Q: A tryptophan sits in a loop of this target, a bacterial 4-vinyl reductase 4VR domain-containing protein, ahead of a helix rich in charged residues. What does such a protein want from a nanobody?

Target: MADPRDMILGEIQVAASKAMGSSAGAMMRQAGLKASHKIWPELPAGLSVEEAGKIMREGISGIKGFGSFSACEEDGLVKIAFSDCYFASLSADSGQPCGQQPICYFGFGLVEETLARLTGKRTKVELISRDEANGVCHETATPR

Starting nanobody: EVQLVESGGGLVQAGGSLRLSCVASGITISNSMMAWYRQPPGNERDWVATIIKESTFYADSVKGRFTVSRDNAKNTLYLQMNSLEPEDTATYYCWDNSNSIWGQGTLVTVSS

Predicted starting complex, target first:
């Protein structure tokens, strides 16, 4: 039986998509930005991407049931792996594939803002691919 | 009840050392992200140092002089402050990210 909170979140994202179309993602990113400040009222600043990645991995793992985060810098690009993502449980209700649901942009915004707070670098997070067999979203953070 | 209680502040001469303690009760601090912040008189609260698991991070102004550590058996976070300068004068606060809780602060005054 689905958790009632999952059904509520699923219906909210469907309603947002219906009301706003392609703008739903931007709204969700803004919500993710605000969530960064609510979850972590205080964060260090001036860190490298490597240092920020360590903090974000531990900080996100501290949100019970949300998922697991890792980041590294390769060839001048920040590469992100997000596994066991909570939002994956909502994909059937949204009618969109996991990684492409409007609520996924909440996660992108959360990561974008948190990375900026830790490093001072504004980035845009985008999905590159989804490994369904292992439940991993591969993403990048690119300079804005 | 969940509390963080700082101690160890006081008056010290420039060049001196102090060790601050932050004792946690009602929560376990092992592996939590915890930090020290300081608020100079009449100014905003500034980040000083963070510890998460085995990793430590420091503001540039304190690198090489301050060391953050914790003793899980005593449920206590520490800040060792060496080579103190008058600019280090502030109320020092302990913060625990997992519970979003601040301590009450301990005043450090560094005289020239």
């Amino acid at each position: 039986m689905a958790d009632p909170r999952d059904m509520i979140l699923g219906e909210i994202q469907v309603a947002a998509s219906k009301a706003m179309g392609s703008s739903a993602g931007a709204m969700m990113r803004q919500a993710g930005l605000k969530a960064s400040h609510k979850i972590w009222p205080e964060l260090p600043a001036g860190l490298s991407v490597e240092e920020a990645g360590k903090i974000m991995r531990e900080g996100i793992s501290g949100i019970k049931g949300f998922g697991s985060f890792s980041a590294c810098e390769e060839d001048g690009l920040v590469k992100i792996a997000f596994s066991d993502c909570y939002f994956a449980s909502l994909s059937a209700d949204s009618g969109q594939p996991c990684g492409q649901q409007p609520i996924c942009y909440f996660g992108f915004g959360l990561v974008e803002e948190t990375l900026a707070r830790l490093t001072g670098k504004r980035t845009k997070v985008e999905l590159i691919s989804r490994d369904e067999a292992n439940g991993v979203c591969h993403e990048t953070a690119t300079p804005r | 009840e969940v509390q963080l209680v700082e101690s160890g502040g006081g008056l010290v001469q420039a060049g001196g050392s102090l060790r601050l303690s932050c004792v946690a009760s009602g929560i376990t601090i092992s592996n939590s992200m915890m930090a020290w912040y300081r608020q100079p008189p009449g100014n905003e609260r500034d980040w000083v140092a963070t510890i998460i698991k085995e990793s430590t991070f420091y503001a540039d102004s304190v690198k090489g002089r301050f060391t953050v550590s914790r003793d899980n058996a005593k449920n206590t976070l520490y800040l060792q402050m060496n080579s103190l300068e008058p600019e280090d004068t502030a109320t020092y606060y302990c913060w625990d990210n997992s519970n979003s809780i601040w301590g009450q602060g301990t005043l450090v005054t560094v005289s020239s």

A: Every structure and effect here is computed, and none comes from a binding experiment. Numbering runs sequentially along each chain, with no antibody scheme. The starting nanobody is our reference until a design outperforms it.

Q: What does arginine in place of Ser55, in the binder's CDR2, do?

A: The serine's contacts are unknown, because the reference has no reliable placement on the target. The mutation is predicted to impair binding. The arginine design is also unplaced, so no contact explains why.

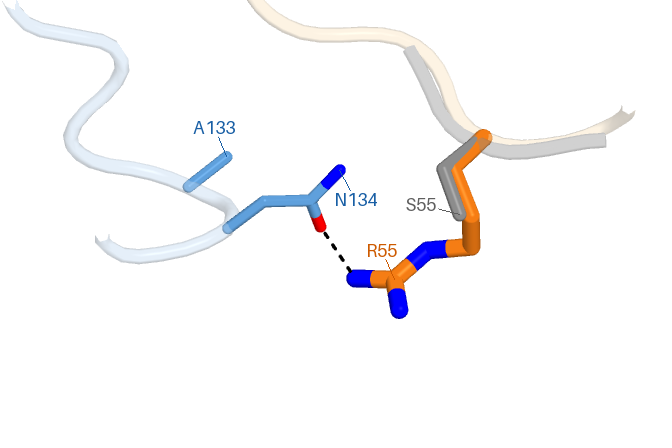
Arginine (orange) in place of Ser55 (gray), with target Ala133 and Asn134 (blue) and the old binder overlaid on the new pose. Only one of the repeated predictions is pictured each time, with dashes for its possible hydrogen bonds; a bond that most other predictions lack is treated as absent in the text.

Q: And lysine in place of Trp95, in CDR3?

A: The tryptophan has no assignable partners. Predicted affinity decreases, and the binding position stays uncertain.

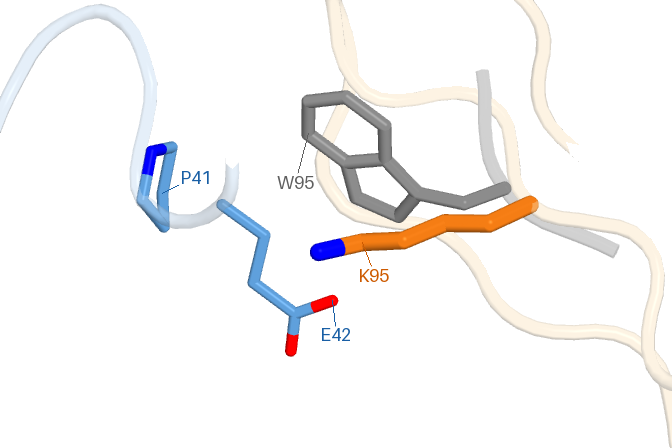
Lysine in place of Trp95, with target Pro41 and Glu42.

Q: What about arginine in place of Trp95?

A: Against the same unplaced reference, this design underperforms in silico. It offers no dependable contacts to interpret.

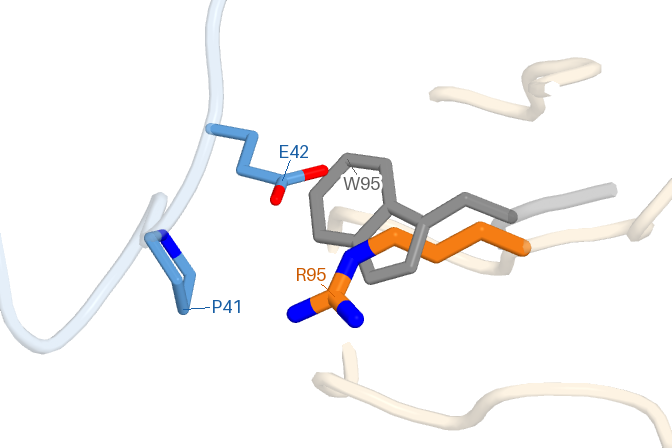
Arginine in place of Trp95, with target Pro41 and Glu42.

Q: Lysine in place of Thr50, in CDR2?

A: What the threonine touches is unclear. Lysine is predicted to impair binding, and without a settled pose the cause remains open.

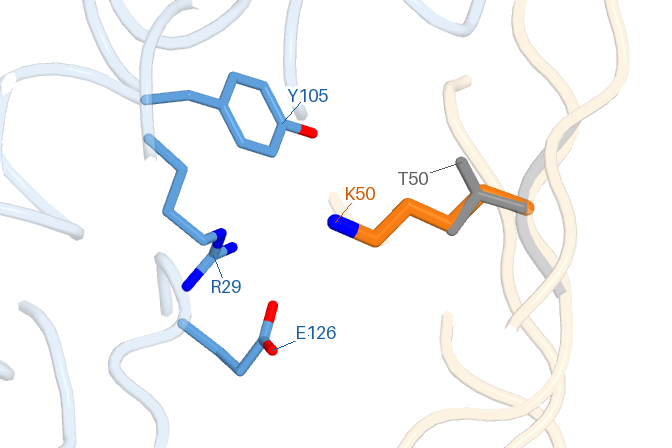
Lysine in place of Thr50, with target Arg29, Tyr105 and Glu126 and the old binder overlaid on the new pose.

Q: How does glutamate in place of Trp95 fare?

A: Again the old contacts are unknown, and predicted affinity decreases. No trustworthy pose emerges. Since both charges do worse here, the position may prefer a large, neutral aromatic side chain.

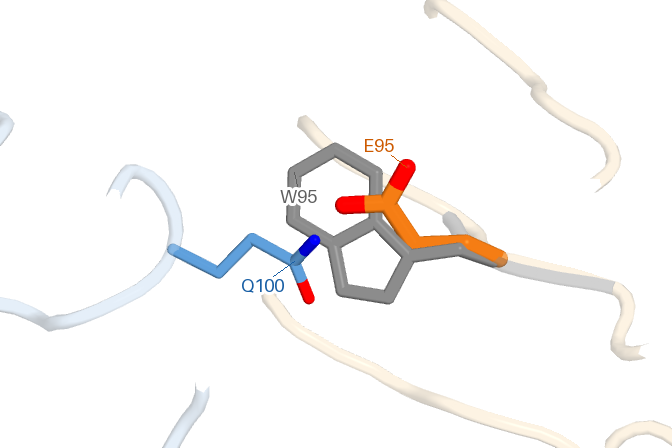
Glutamate in place of Trp95, with target Gln100 and the old binder overlaid on the new pose.

Q: And glutamine in place of Asn97, in CDR3?

A: The asparagine's partners are likewise undefined. The longer amide underperforms in silico, with a placement too uncertain to suggest why.

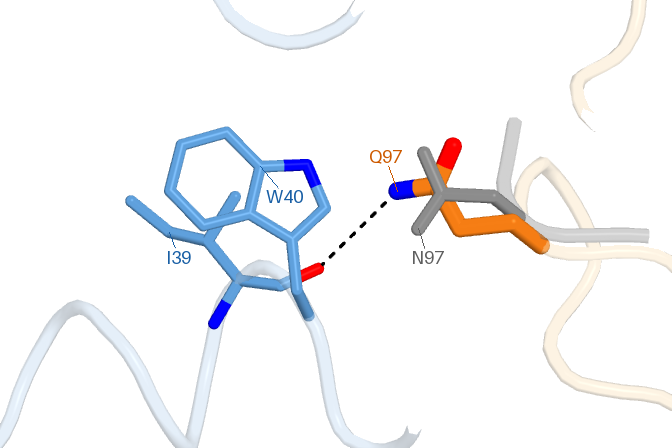
Glutamine in place of Asn97, with target Ile39 and Trp40.

Q: What about threonine in place of Ile52, in CDR2?

A: The isoleucine has no established contacts. The modelled interface improves, and this design becomes the reference. The nanobody now adopts a defined pose, with its Thr52 against Glu58 on the target's helix. Threonine keeps isoleucine's branching but is smaller and more polar, which may suit a charged neighbour.

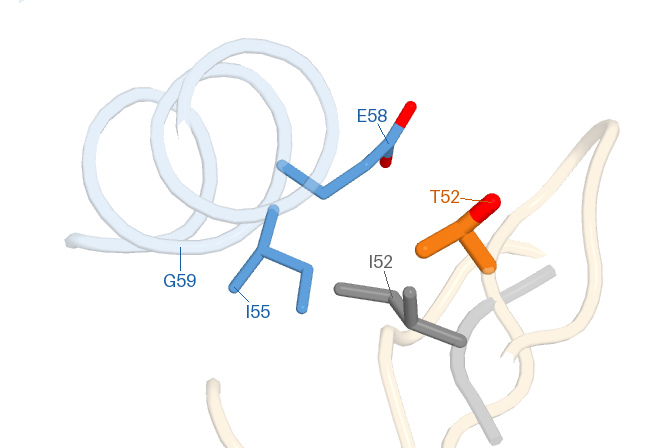
Threonine in place of Ile52, with target Ile55, Glu58 and Gly59.

Q: Keeping Thr52, what does valine in place of Phe57 do?

A: This CDR2 phenylalanine rests against target Lys54 and Ile55. Predicted affinity increases with valine, so the reference now carries both mutations. Val57 meets target Leu47, Glu51 and Ile55, and a compact hydrophobic group may fit there better than a ring.

Other contacts shift too. Binder Trp95 leaves target Trp40 and gains Glu42, while hydrogen bonds disappear between binder Tyr37 and the target's Glu42 backbone, and between binder Asn97 and target Trp40. The gain may therefore reflect a broader resettling.

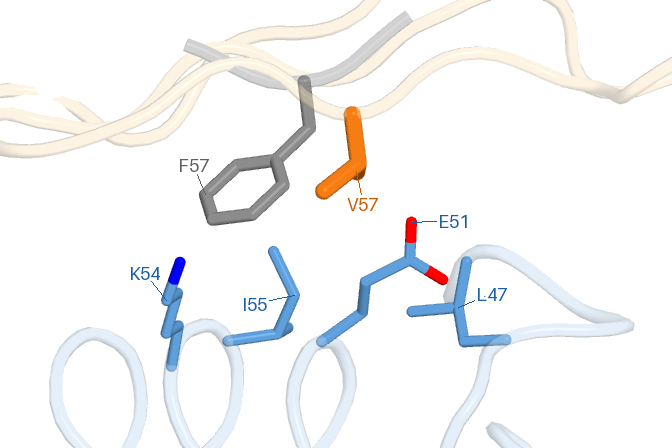
Valine in place of Phe57, with target Leu47, Glu51, Lys54 and Ile55.

Q: Tyrosine in place of Lys53, also in CDR2?

A: The lysine only grazes target Glu58. With tyrosine, the modelled interface deteriorates sharply, despite a backbone hydrogen bond to that glutamate. Losing a positive charge near an acidic residue could matter, as could the ring's bulk, but the contacts alone do not explain so large a drop.

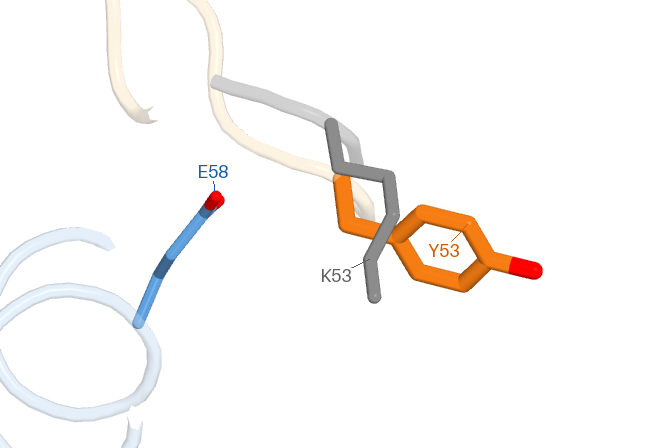
Tyrosine in place of Lys53, with target Glu58.

Q: What happens with valine in place of Met33, in CDR1?

A: The methionine lies against target Ile55 and Glu58. Predicted affinity decreases greatly, and the pose becomes unreliable. A short, branched side chain probably cannot reach the helix as flexible methionine does.

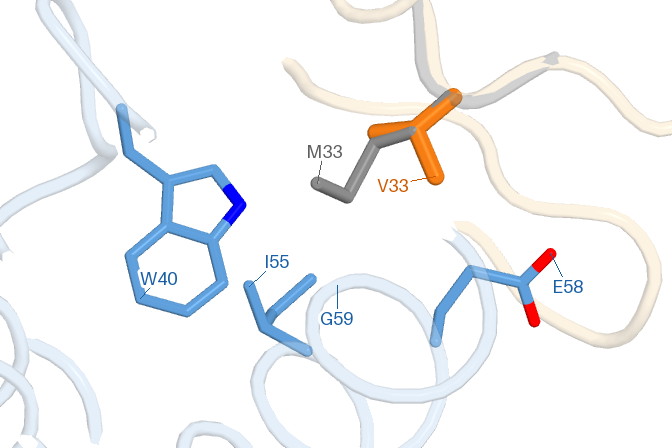
Valine in place of Met33, overlaid on the earlier pose, with target Trp40, Ile55, Glu58 and Gly59.

Q: And threonine in place of Val57?

A: The valine contacts target Leu47, Glu51 and Ile55. Threonine underperforms by a wide margin in silico, leaving no settled placement. The two side chains are nearly the same shape, so the likely cost is a hydroxyl replacing a methyl beside hydrophobic target residues.

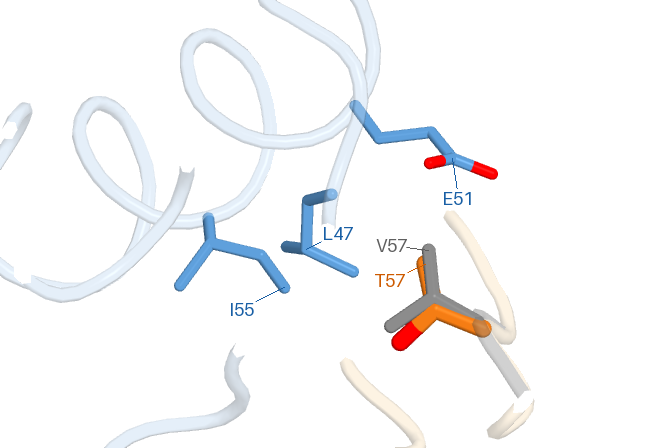
Threonine in place of Val57, overlaid on the earlier pose, with target Leu47, Glu51 and Ile55.

Q: How about alanine in place of Asn99, in CDR3?

A: The asparagine makes no consistent contact with the target. Predicted affinity is essentially unchanged, and the reference keeps Asn99. Alanine finds no lasting partner either, which probably explains the indifference. Elsewhere, binder Met33 loses target Glu58, while binder Glu54 settles against it with a backbone hydrogen bond, bringing like charges close together.

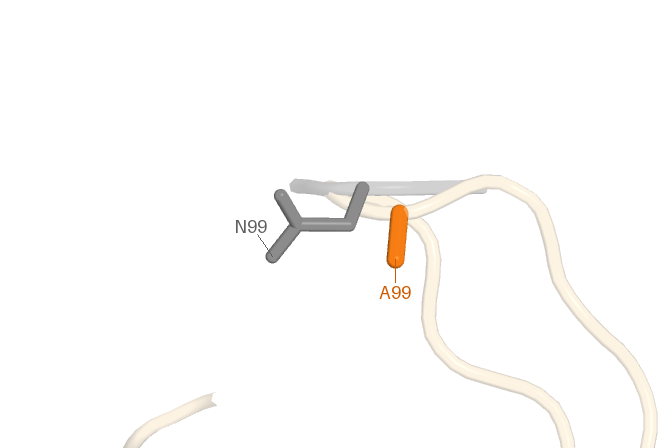
Alanine in place of Asn99, with no target residue near enough to draw.

Q: Arginine in place of Asn97?

A: In the current reference, this asparagine lightly brushes target Trp40 and Glu42. Arginine is predicted to impair binding severely, and no dependable pose remains. Glutamine also did worse here, so there may be little room for a longer side chain, even one whose charge complements target Glu42.

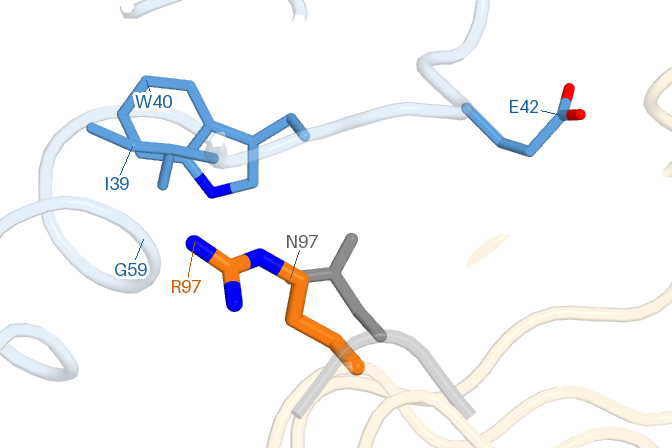
Arginine in place of Asn97, with target Ile39, Trp40, Glu42 and Gly59.

Q: What does isoleucine in place of Ser55 do?

A: The serine makes only glancing contact with target Lys54. The modelled interface improves greatly, and the mutation joins Thr52 and Val57 in the reference. The binder's new Ile55 nestles against Glu51, Lys54 and Ile55 of the target. Binder Glu54 also gains contact with target Lys54, and binder Val57 trades target Ile55 for Pro44.

Glutamate and lysine have hydrocarbon stems beneath their charged tips. Together with the target's isoleucine, these plausibly form a greasy patch that serine is too small and polar to cover. Arginine's result in the starting nanobody hints that size alone is not enough.

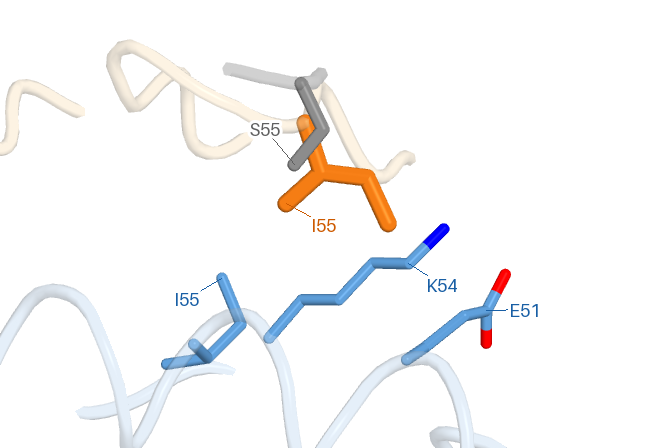
Isoleucine in place of Ser55, with target Glu51, Lys54 and Ile55.

Q: And threonine in place of Met33?

A: The methionine still leans on target Ile55 and Glu58. This design underperforms heavily in silico and cannot be placed reliably. As with valine, the side chain is short and branched, which again suggests that reach matters.

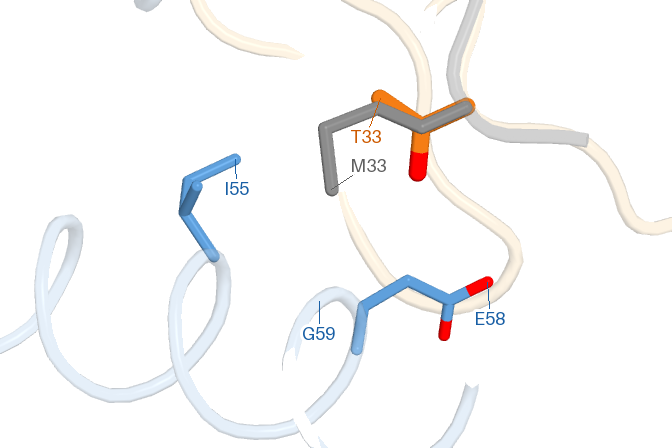
Threonine in place of Met33, overlaid on the earlier pose, with target Ile55, Glu58 and Gly59.

Q: What about asparagine in place of Thr52?

A: The threonine sits against target Glu58. Predicted affinity decreases steeply, and the defined pose is lost. Polarity alone seems insufficient: with both isoleucine and asparagine doing worse, threonine's small, branched shape may be what fits.

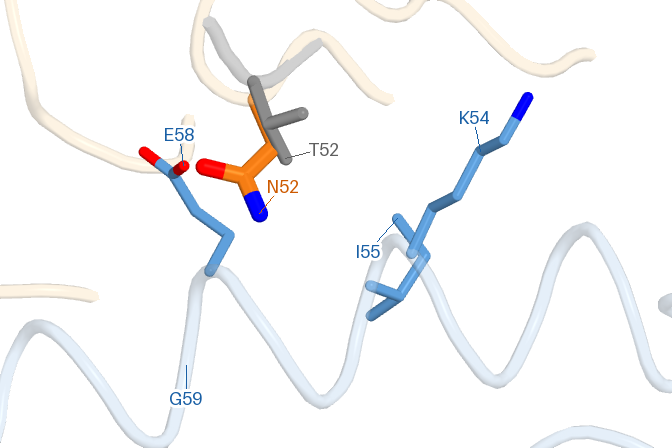
Asparagine in place of Thr52, overlaid on the earlier pose, with target Lys54, Ile55, Glu58 and Gly59.

Q: Where does that leave the reference?

A: The best design overall has threonine in place of Ile52, isoleucine in place of Ser55 and valine in place of Phe57, all in CDR2. It far outperforms the starting nanobody in silico, and its interface is predicted with confidence.

Its sequence: EVQLVESGGGLVQAGGSLRLSCVASGITISNSMMAWYRQPPGNERDWVATITKEITVYADSVKGRFTVSRDNAKNTLYLQMNSLEPEDTATYYCWDNSNSIWGQGTLVTVSS

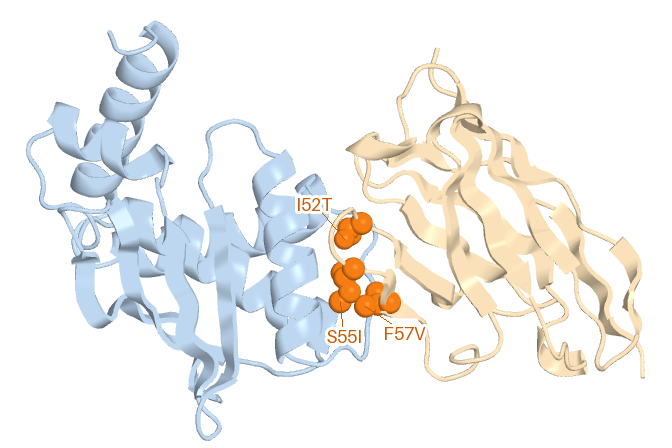
The final complex, with the target pale blue, the binder pale orange and the mutated side chains as orange spheres.

Q: So what does this target want from a binder?

A: The predictions favor covering both the helix and the loop before it. On the helix, they favor hydrophobic isoleucine at binder position 55, against target Glu51, Lys54 and Ile55, and long, flexible methionine at 33, against target Ile55 and Glu58. Compact, nonpolar valine at 57 spans helix and loop, touching target Glu51, Pro44 and Leu47. The binder's small Thr52 and positive Lys53 meet target Glu58, while its Glu54 forms a salt bridge with target Arg57, though no mutation tests that bridge.

Along the loop, binder Trp95 lies on target Pro41 and Glu42, and binder Asn97 hydrogen-bonds to the Glu42 backbone. Framework aromatics, also untested, complete the surface: Tyr37 and Trp102 on target Glu42, and Trp47 on target Pro44.

Binder position 99 tolerates alanine. The predictions favor avoiding short, branched residues at 33, isoleucine or asparagine at 52, tyrosine at 53, a hydroxyl or large ring at 57, and longer side chains at 97. With less structural support, they also disfavor charge at 95, lysine at 50 and arginine at 55.